The starting design is a 93-residue helical minibinder that rests its first and fourth helices against the target, a DUF5615 domain-containing protein from Sphingomonadaceae. All structures and binding outcomes here are a computer model's predictions, not measurements.

Target sequence: MKFLLDVHVSTVISRALVSGGHDVLRAAIDYPTSADSWLLALAVEESRTIITQDSDFADLIFAFSAAPPPALIYLRCDPMDQHEMVMRILEILESDMLNGHIAVLTPSTTRFRPFPPTSNDNG

Starting design: SREAFRKFPRRFAEWVREALSQLGMEDAARELAERLRRAEREGDPELAREVADEVDRRLRGHPAAGGKLARARLSELRQYMRRYDRIVRAMRQ

In silico complex, binder last:
């Protein structure tokens, strides 16, 4: 799979994904000054699943009708506990619920919420 | 938890090394991460707090302090230290 990791997502997650054969872009390294709207557009254009720790990407999609990426993985954990999330992330990559959804992960729970319908879907 | 608390300085040292290195502060990254590893070995929560305050000062004093990366690292540090302080207070009661 292809991923874009926001500035908050640590190297422990990127290393696990690369070791799994995935294509990973890291905002903290590759795009440290880029706005979230620019990163979202890049992820959409390149069909990258976003992994993030802040609400800005979800806000762009749900509140501002931005085009969504294939999926959004939202980590709700302390920034320094991310290695506890590695296996959780790898597990949900196999879920049929991921594509077209936001996956909200805490250390103990996973919730899937579909992206809003597009205007094409409505009409 | 008690196990998560015992790993706080080691995880913080890993974070400090990565965060400061990404902002080009290689010498500070090595020095402060090593001081945190010493704090873990000695069980010294005051030393860990002193290092956190130094990291905060360096992030705020960095030439790119208003930039996205530096602000993200400062936000992460402050979130971590709020959790750390709460746990330390609970264990002293």
């Amino acid at each position: 799979m292809k991923f874009l990791l926001d500035v908050h997502v640590s190297t422990v997650i990127s290393r696990a994904l690369v070791s799994g054969g995935h294509d990973v872009l890291r905002a903290a390294i590759d795009y440290p000054t880029s706005a979230d709207s620019w990163l979202l557009a890049l992820a959409v254009e390149e069909s990258r699943t976003i992994i993030t720790q802040d609400s800005d990407f979800a806000d762009l999609i749900f509140a501002f009708s931005a085009a969504p990426p294939p999926a959004l993985i939202y980590l709700r954990c302390d920034p320094m506990d991310q290695h506890e999330m590695v296996m959780r992330i790898l597990e949900i990559l196999e879920s049929d619920m991921l594509n077209g959804h936001i996956a909200v992960l805490t250390p103990s729970t996973t919730r899937f919420r579909p992206f809003p319908p597009t205007s094409n879907d409505n009409g | 938890s008690r196990e998560a608390f015992r790993k706080f300085p080691r995880r913080f040292a890993e974070w400090v090394r990565e965060a400061l290195s990404q902002l080009g502060m290689e010498d500070a990254a090595r020095e402060l991460a090593e001081r945190l590893r010493r704090a873990e070995r000695e069980g010294d929560p005051e030393l860990a707090r002193e290092v956190a305050d130094e990291v905060d000062r360096r992030l705020r004093g960095h030439p790119a302090a208003g930039g996205k990366l530096a602000r993200a690292r400062l936000s992460e540090l402050r979130q971590y230290m709020r959790r750390y302080d709460r746990i330390v207070r609970a264990m002293r009661q």

Along binder helix 4, K68, L69 and R73 meet a patch formed by target V7, A28, P32, S34 and D36. Further along, binder E76, Q79, Y80 and R83 face target H8 and the stretch from D78 to D81. Helix 1 reaches target T11, I29, M80 and H83. Each trial mutates the running best, initially this design, and its mutations are carried forward only if predicted binding improves.

## Trial 1: E76Y

Here E76Y is examined, replacing a glutamate that hydrogen-bonds to target H8 and lies against H8 and P79. Predicted binding is greatly diminished, and the variant cannot be placed reliably on the target. A tyrosine ring may be too bulky for this spot.

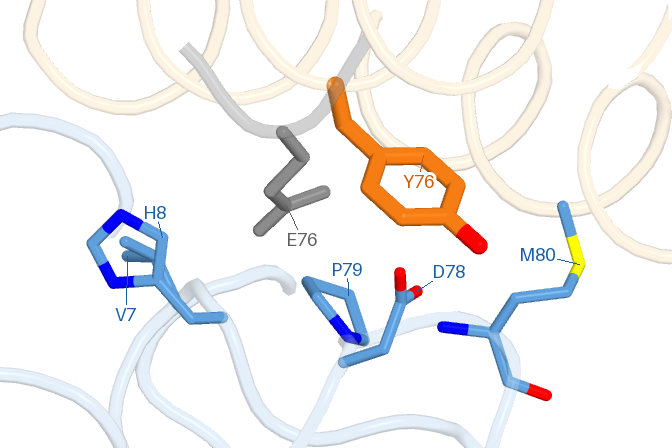
E76Y near target H8 and P79, with the old side chain in gray, the new one in orange and target residues in blue. Dashes in these pictures mark polar contacts in a single prediction; the text goes by what most predictions agree on, which may be fewer bonds.

## Trial 2: R11Y, F12Q and L69F

Binder R11 hydrogen-bonds to target H83, F12 touches target M80, and L69 rests against target A28 and P32. The prediction places R11Y, F12Q and L69F together far below the running best. No dependable binding geometry emerges, and the three effects cannot be separated.

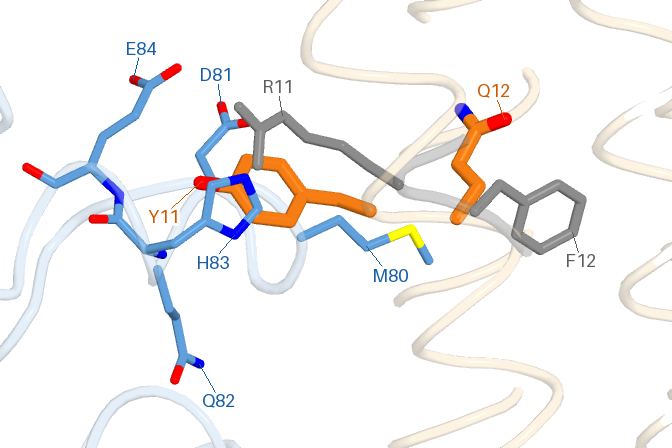
R11Y and F12Q near target M80 and H83, with the variant overlaid on the earlier design's pose.

## Trial 3: Q79L

A change is made to helix 4: Q79L, at a glutamine that leans on target P79. The predicted outcome is a decline in binding, with the binder's placement uncertain. Leucine might seem a natural partner for a proline ring, and the contacts do not explain why it fares worse.

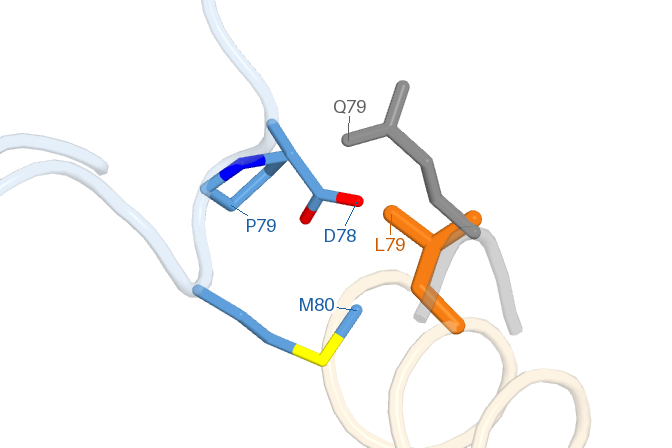
Q79L beside target D78, P79 and M80.

## Trial 4: F12N, L69V and R73Y

This trial examines F12N, L69V and R73Y. Binder F12 contacts target M80, L69 contacts target A28 and P32, and R73 hydrogen-bonds to the backbone of target V7. Modelled binding is much weaker, with no trustworthy arrangement of the complex. Reduced nonpolar contact and loss of the arginine's bond could each contribute.

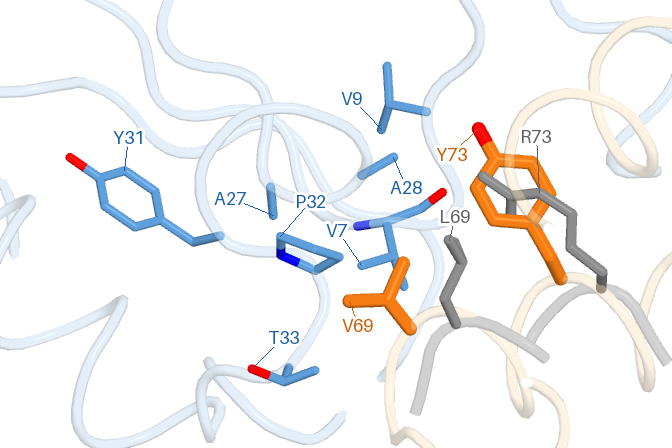
R73Y and L69V near target V7, A28 and P32, overlaid on the earlier design's pose.

## Trial 5: E76P

E76P puts proline in place of the glutamate that contacts target H8 and P79. The variant is predicted to fall far below the running best, and its position is unresolved. Proline lacks both a polar side chain and a backbone NH, so it probably gives up the bond to H8 while distorting helix 4.

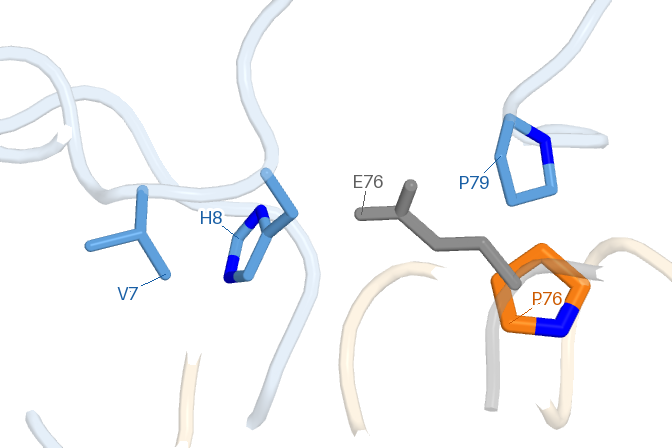
E76P beside target V7, H8 and P79.

## Trial 6: R73L

A single change, R73L, removes the arginine bonded to the backbone of target V7. The outcome is a steep decline in computed binding, without a reliable pose. Arginine can donate hydrogen bonds to a backbone carbonyl and leucine's side chain cannot, which is a likely cause.

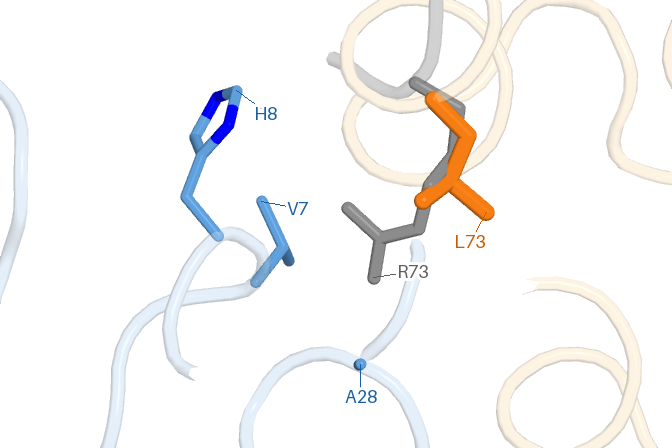
R73L beside target V7, H8 and A28.

## Trial 7: R73I

Here R73I is examined at the same contact with target V7. Predicted binding is again greatly diminished, and the model settles on no clear placement. Two differently shaped hydrocarbon side chains fare alike, suggesting that this site needs arginine's reach or its polar tip.

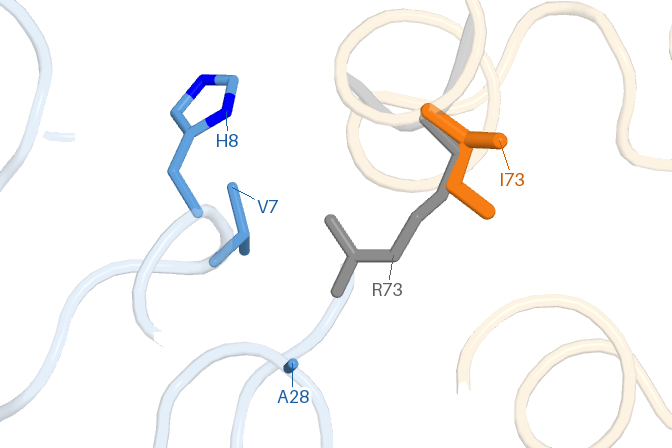
R73I near target V7, H8 and A28, overlaid on the earlier design's pose.

## Trial 8: R83E

R83E reverses the charge of a helix 4 residue that forms salt bridges with target D78 and D81. The calculation puts it far below the running best and yields no convincing complex. A glutamate facing two aspartates probably turns attraction into repulsion.

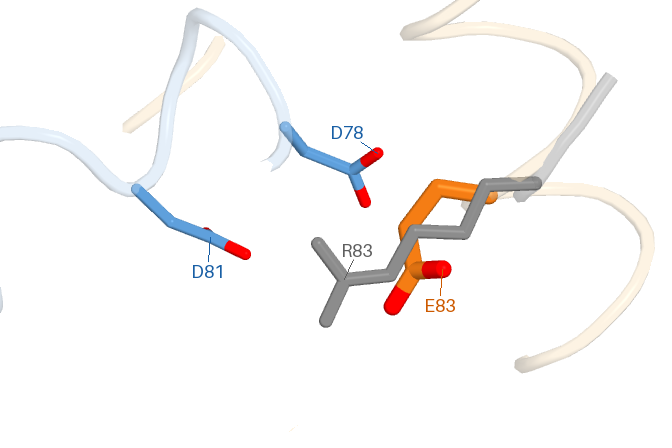
R83E near target D78 and D81, overlaid on the earlier design's pose.

## Trial 9: E76Q

The binder receives E76Q, swapping acid for amide at the residue that bonds to target H8 and touches P79. The predicted outcome is an improvement, and this variant becomes the running best.

Q76 still lies against H8 and P79, but now hydrogen-bonds to the backbone of H8. Glutamine keeps glutamate's size, unlike tyrosine or proline, and adds a hydrogen-bond donor, which may explain the gain. Contacts also shift on helix 1. Binder F8 takes over from F12 and W15 against target M80, R11 bonds to the M80 backbone, and K7 forms a salt bridge with target E84.

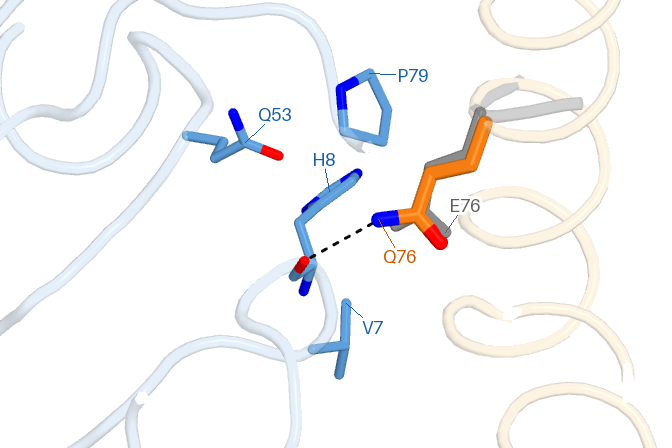
E76Q among target V7, H8, Q53 and P79.

## Trial 10: Q22E

Here Q22E is examined, at a helix 1 glutamine resting on target I29. Predicted binding is sharply diminished. E22 trades that contact for a salt bridge with target R26, and binder R11 gains one with target D81. However, the links from binder K7, R11 and E14 to target E84, the M80 backbone and H83, respectively, disappear. The new charge pairs apparently do not repay what is lost along the helix.

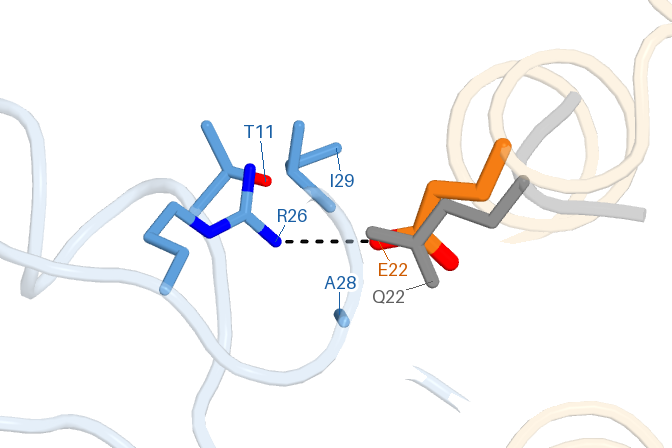
Q22E beside target T11, R26, A28 and I29.

## Trial 11: F8H, E18R and L69V

Binder F8 touches target M80, E18 hydrogen-bonds to the side chain and backbone of target T11, and L69 now sits against target V7 and A28. Modelling places F8H, E18R and L69V together far below the running best, with no clear pose. Arginine cannot accept hydrogen bonds as glutamate does, making E18R a plausible cause, though either other mutation may matter too.

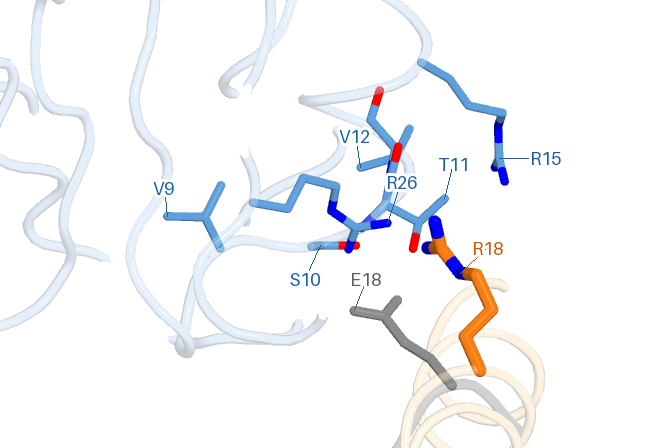
E18R near target S10, T11, R15 and R26, overlaid on the earlier design's pose.

## Trial 12: K7L, E26T and Y80W

Three changes are made: K7L, E26T and Y80W. Binder K7 pairs with target E84, E26 on helix 2 makes no lasting target contact, and Y80 lies against target P79 and M80. Predicted binding improves, so all three join E76Q in the running best.

L7 gives up the salt bridge and only grazes M80, T26 still has no stable contact, and W80 keeps the tyrosine's partners. The larger ring may cover the nonpolar proline and methionine more fully, but no variant isolates its contribution.

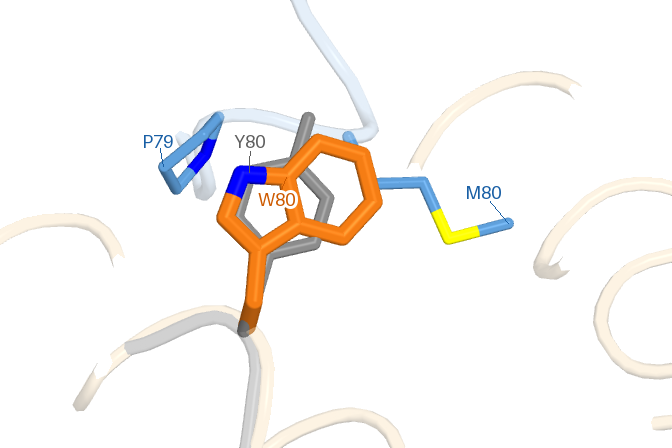
Y80W beside target P79 and M80.

## Trial 13: K68R, R73T and Q76L

This trial examines K68R, R73T and Q76L. Binder K68 touches target V7, bonds to the S34 backbone and pairs with D36, while R73 and Q76 bond to the backbones of target V7 and H8. Expected binding is greatly reduced, and the pose is uncertain. Threonine is probably too short to replace R73 and leucine lacks the amide of Q76, so the result says little about K68R itself.

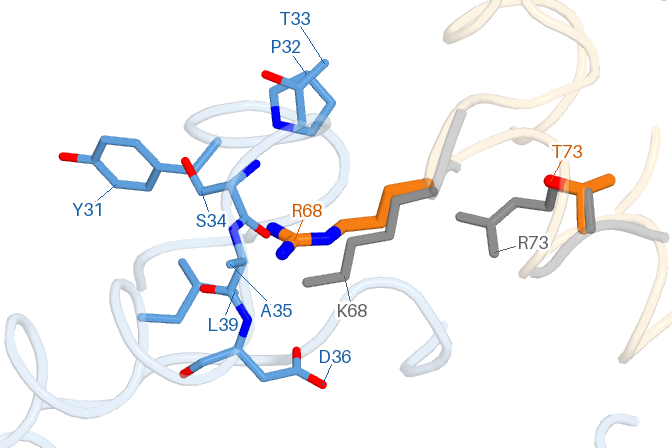
K68R and R73T with target P32, S34 and D36, overlaid on the earlier design's pose.

## Trial 14: L7M, R73Y and I87M

L7M and I87M alter residues that only brush target M80, while R73Y replaces the arginine bonded to target V7. The prediction ranks the set far below the running best and leaves its contacts unknown. The single mutations at position 73 make R73Y the leading suspect, without clearing the methionines.

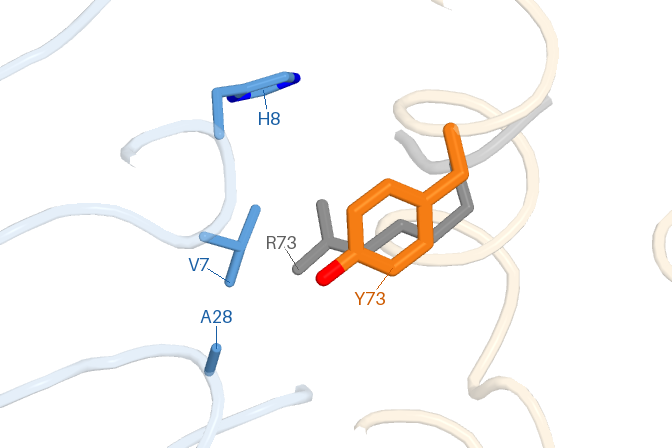
R73Y beside target V7, H8 and A28.

## Trial 15: L7E, A72D and Q79L

The binder receives L7E, A72D and Q79L. L7 lightly touches target M80, A72 sits against target H8, and Q79 against target P79. The outcome is a large predicted decline, with no reliable placement. Q79L was already unfavorable alone in the starting design, and a charged aspartate in alanine's small space may add to the cost.

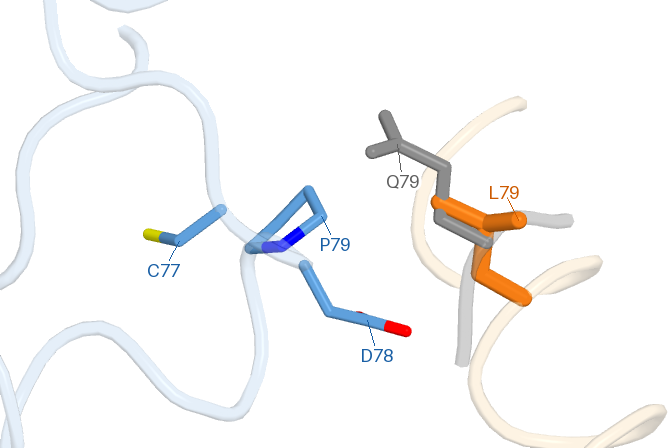
Q79L beside target C77, D78 and P79.

## Trial 16: L7E, E14L and E18I

Here L7E, E14L and E18I are examined, all on helix 1. L7 skims target M80, while E14 and E18 hydrogen-bond to target H83 and T11. Computed binding is greatly diminished, and the complex is poorly defined. Nonpolar side chains cannot make the glutamates' bonds, a likely reason, although the blame cannot be divided.

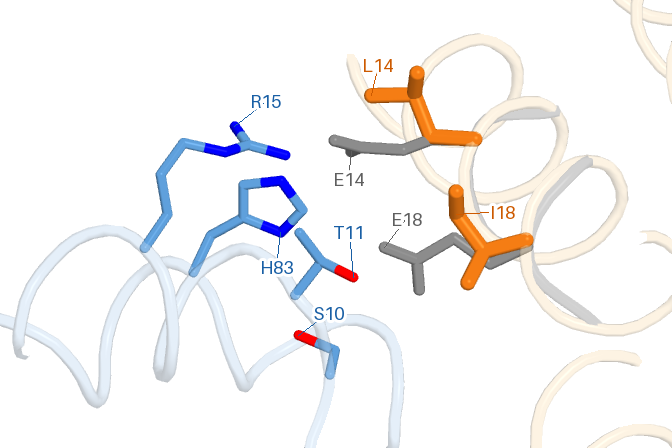
E18I and E14L near target T11 and H83, overlaid on the earlier design's pose.

## Trial 17: R73Y, Q79Y and R83N

Binder R73 bonds to target V7, Q79 touches target P79, and R83 pairs with target D78 and D81 while resting on M80. Modelling puts R73Y, Q79Y and R83N together far below the running best, without a dependable pose. Removing both arginines probably costs their polar contacts, in line with the earlier single mutations; the effect of Q79Y is unknown.

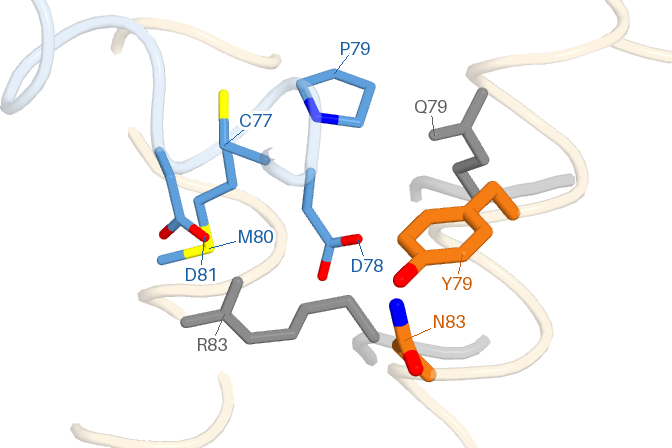
Q79Y and R83N near target D78, P79 and D81, overlaid on the earlier design's pose.

## Trial 18: R11Q

A change is made to helix 1: R11Q. In the running best, this arginine bonds to the backbone of target M80, lies against H83 and forms a salt bridge with E84. The outcome is a large decline in predicted binding.

Q11 merely rests against M80. Elsewhere, binder K68 exchanges its bond to target S34 for a salt bridge with target D6, and R83 adds contact with target D78. Shorter and uncharged, glutamine seems unable to tie M80 and E84 together as arginine does.

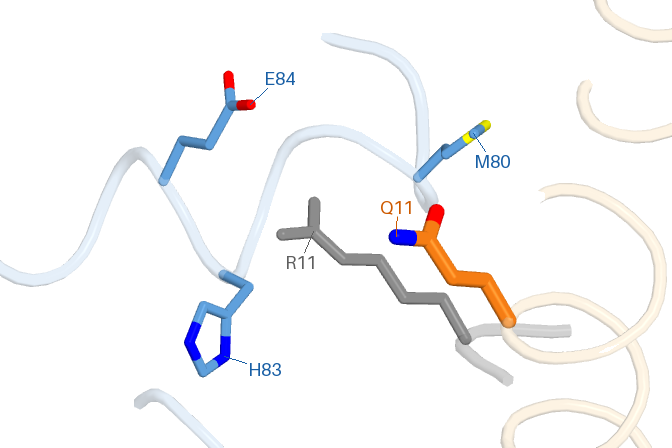
R11Q beside target M80, H83 and E84.

## The overall best design

The best design comes from trial 12. It carries K7L, E26T, E76Q and Y80W, and is predicted to bind far better than the start, with a confidently modelled interface.

Final sequence: SREAFRLFPRRFAEWVREALSQLGMTDAARELAERLRRAEREGDPELAREVADEVDRRLRGHPAAGGKLARARLSQLRQWMRRYDRIVRAMRQ

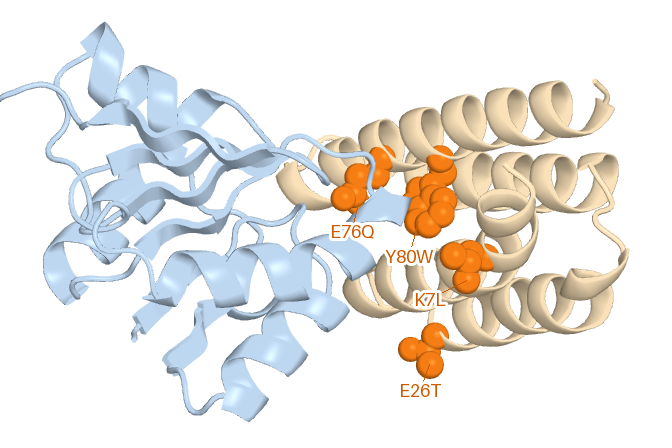
The whole final complex, with the target pale blue, the binder pale orange and side chains that differ from the start as orange spheres.

## What this target wants

The predictions favor a binder that offers hydrogen bonds to the target's backbone and positive charge to its acidic residues. Single mutations support arginine at binder position 73 for target V7, at 83 for target D78 and D81, and at 11 for target M80 and E84. They also favor glutamine at 76 for the backbone of target H8, at 22 against target I29, and at 79 against target P79.

Other preferences rest on modelled contacts and combined mutations, so they are less certain. Aromatic binder residues F8 and W80 cover target M80, with W80 also covering P79. Binder E14 and E18 bond to target H83 and T11, and K68 and R86 pair with target D36 and D78. Nonpolar L69 and small A72 fit against the target loop holding V7 and H8.

The predictions disfavor hydrophobic replacements for R73 or Q79, tyrosine or proline at 76, and negative charge at 22 or 83. Even a mutation that creates a salt bridge can lower predicted binding, so each new contact should be weighed against those lost across the whole interface.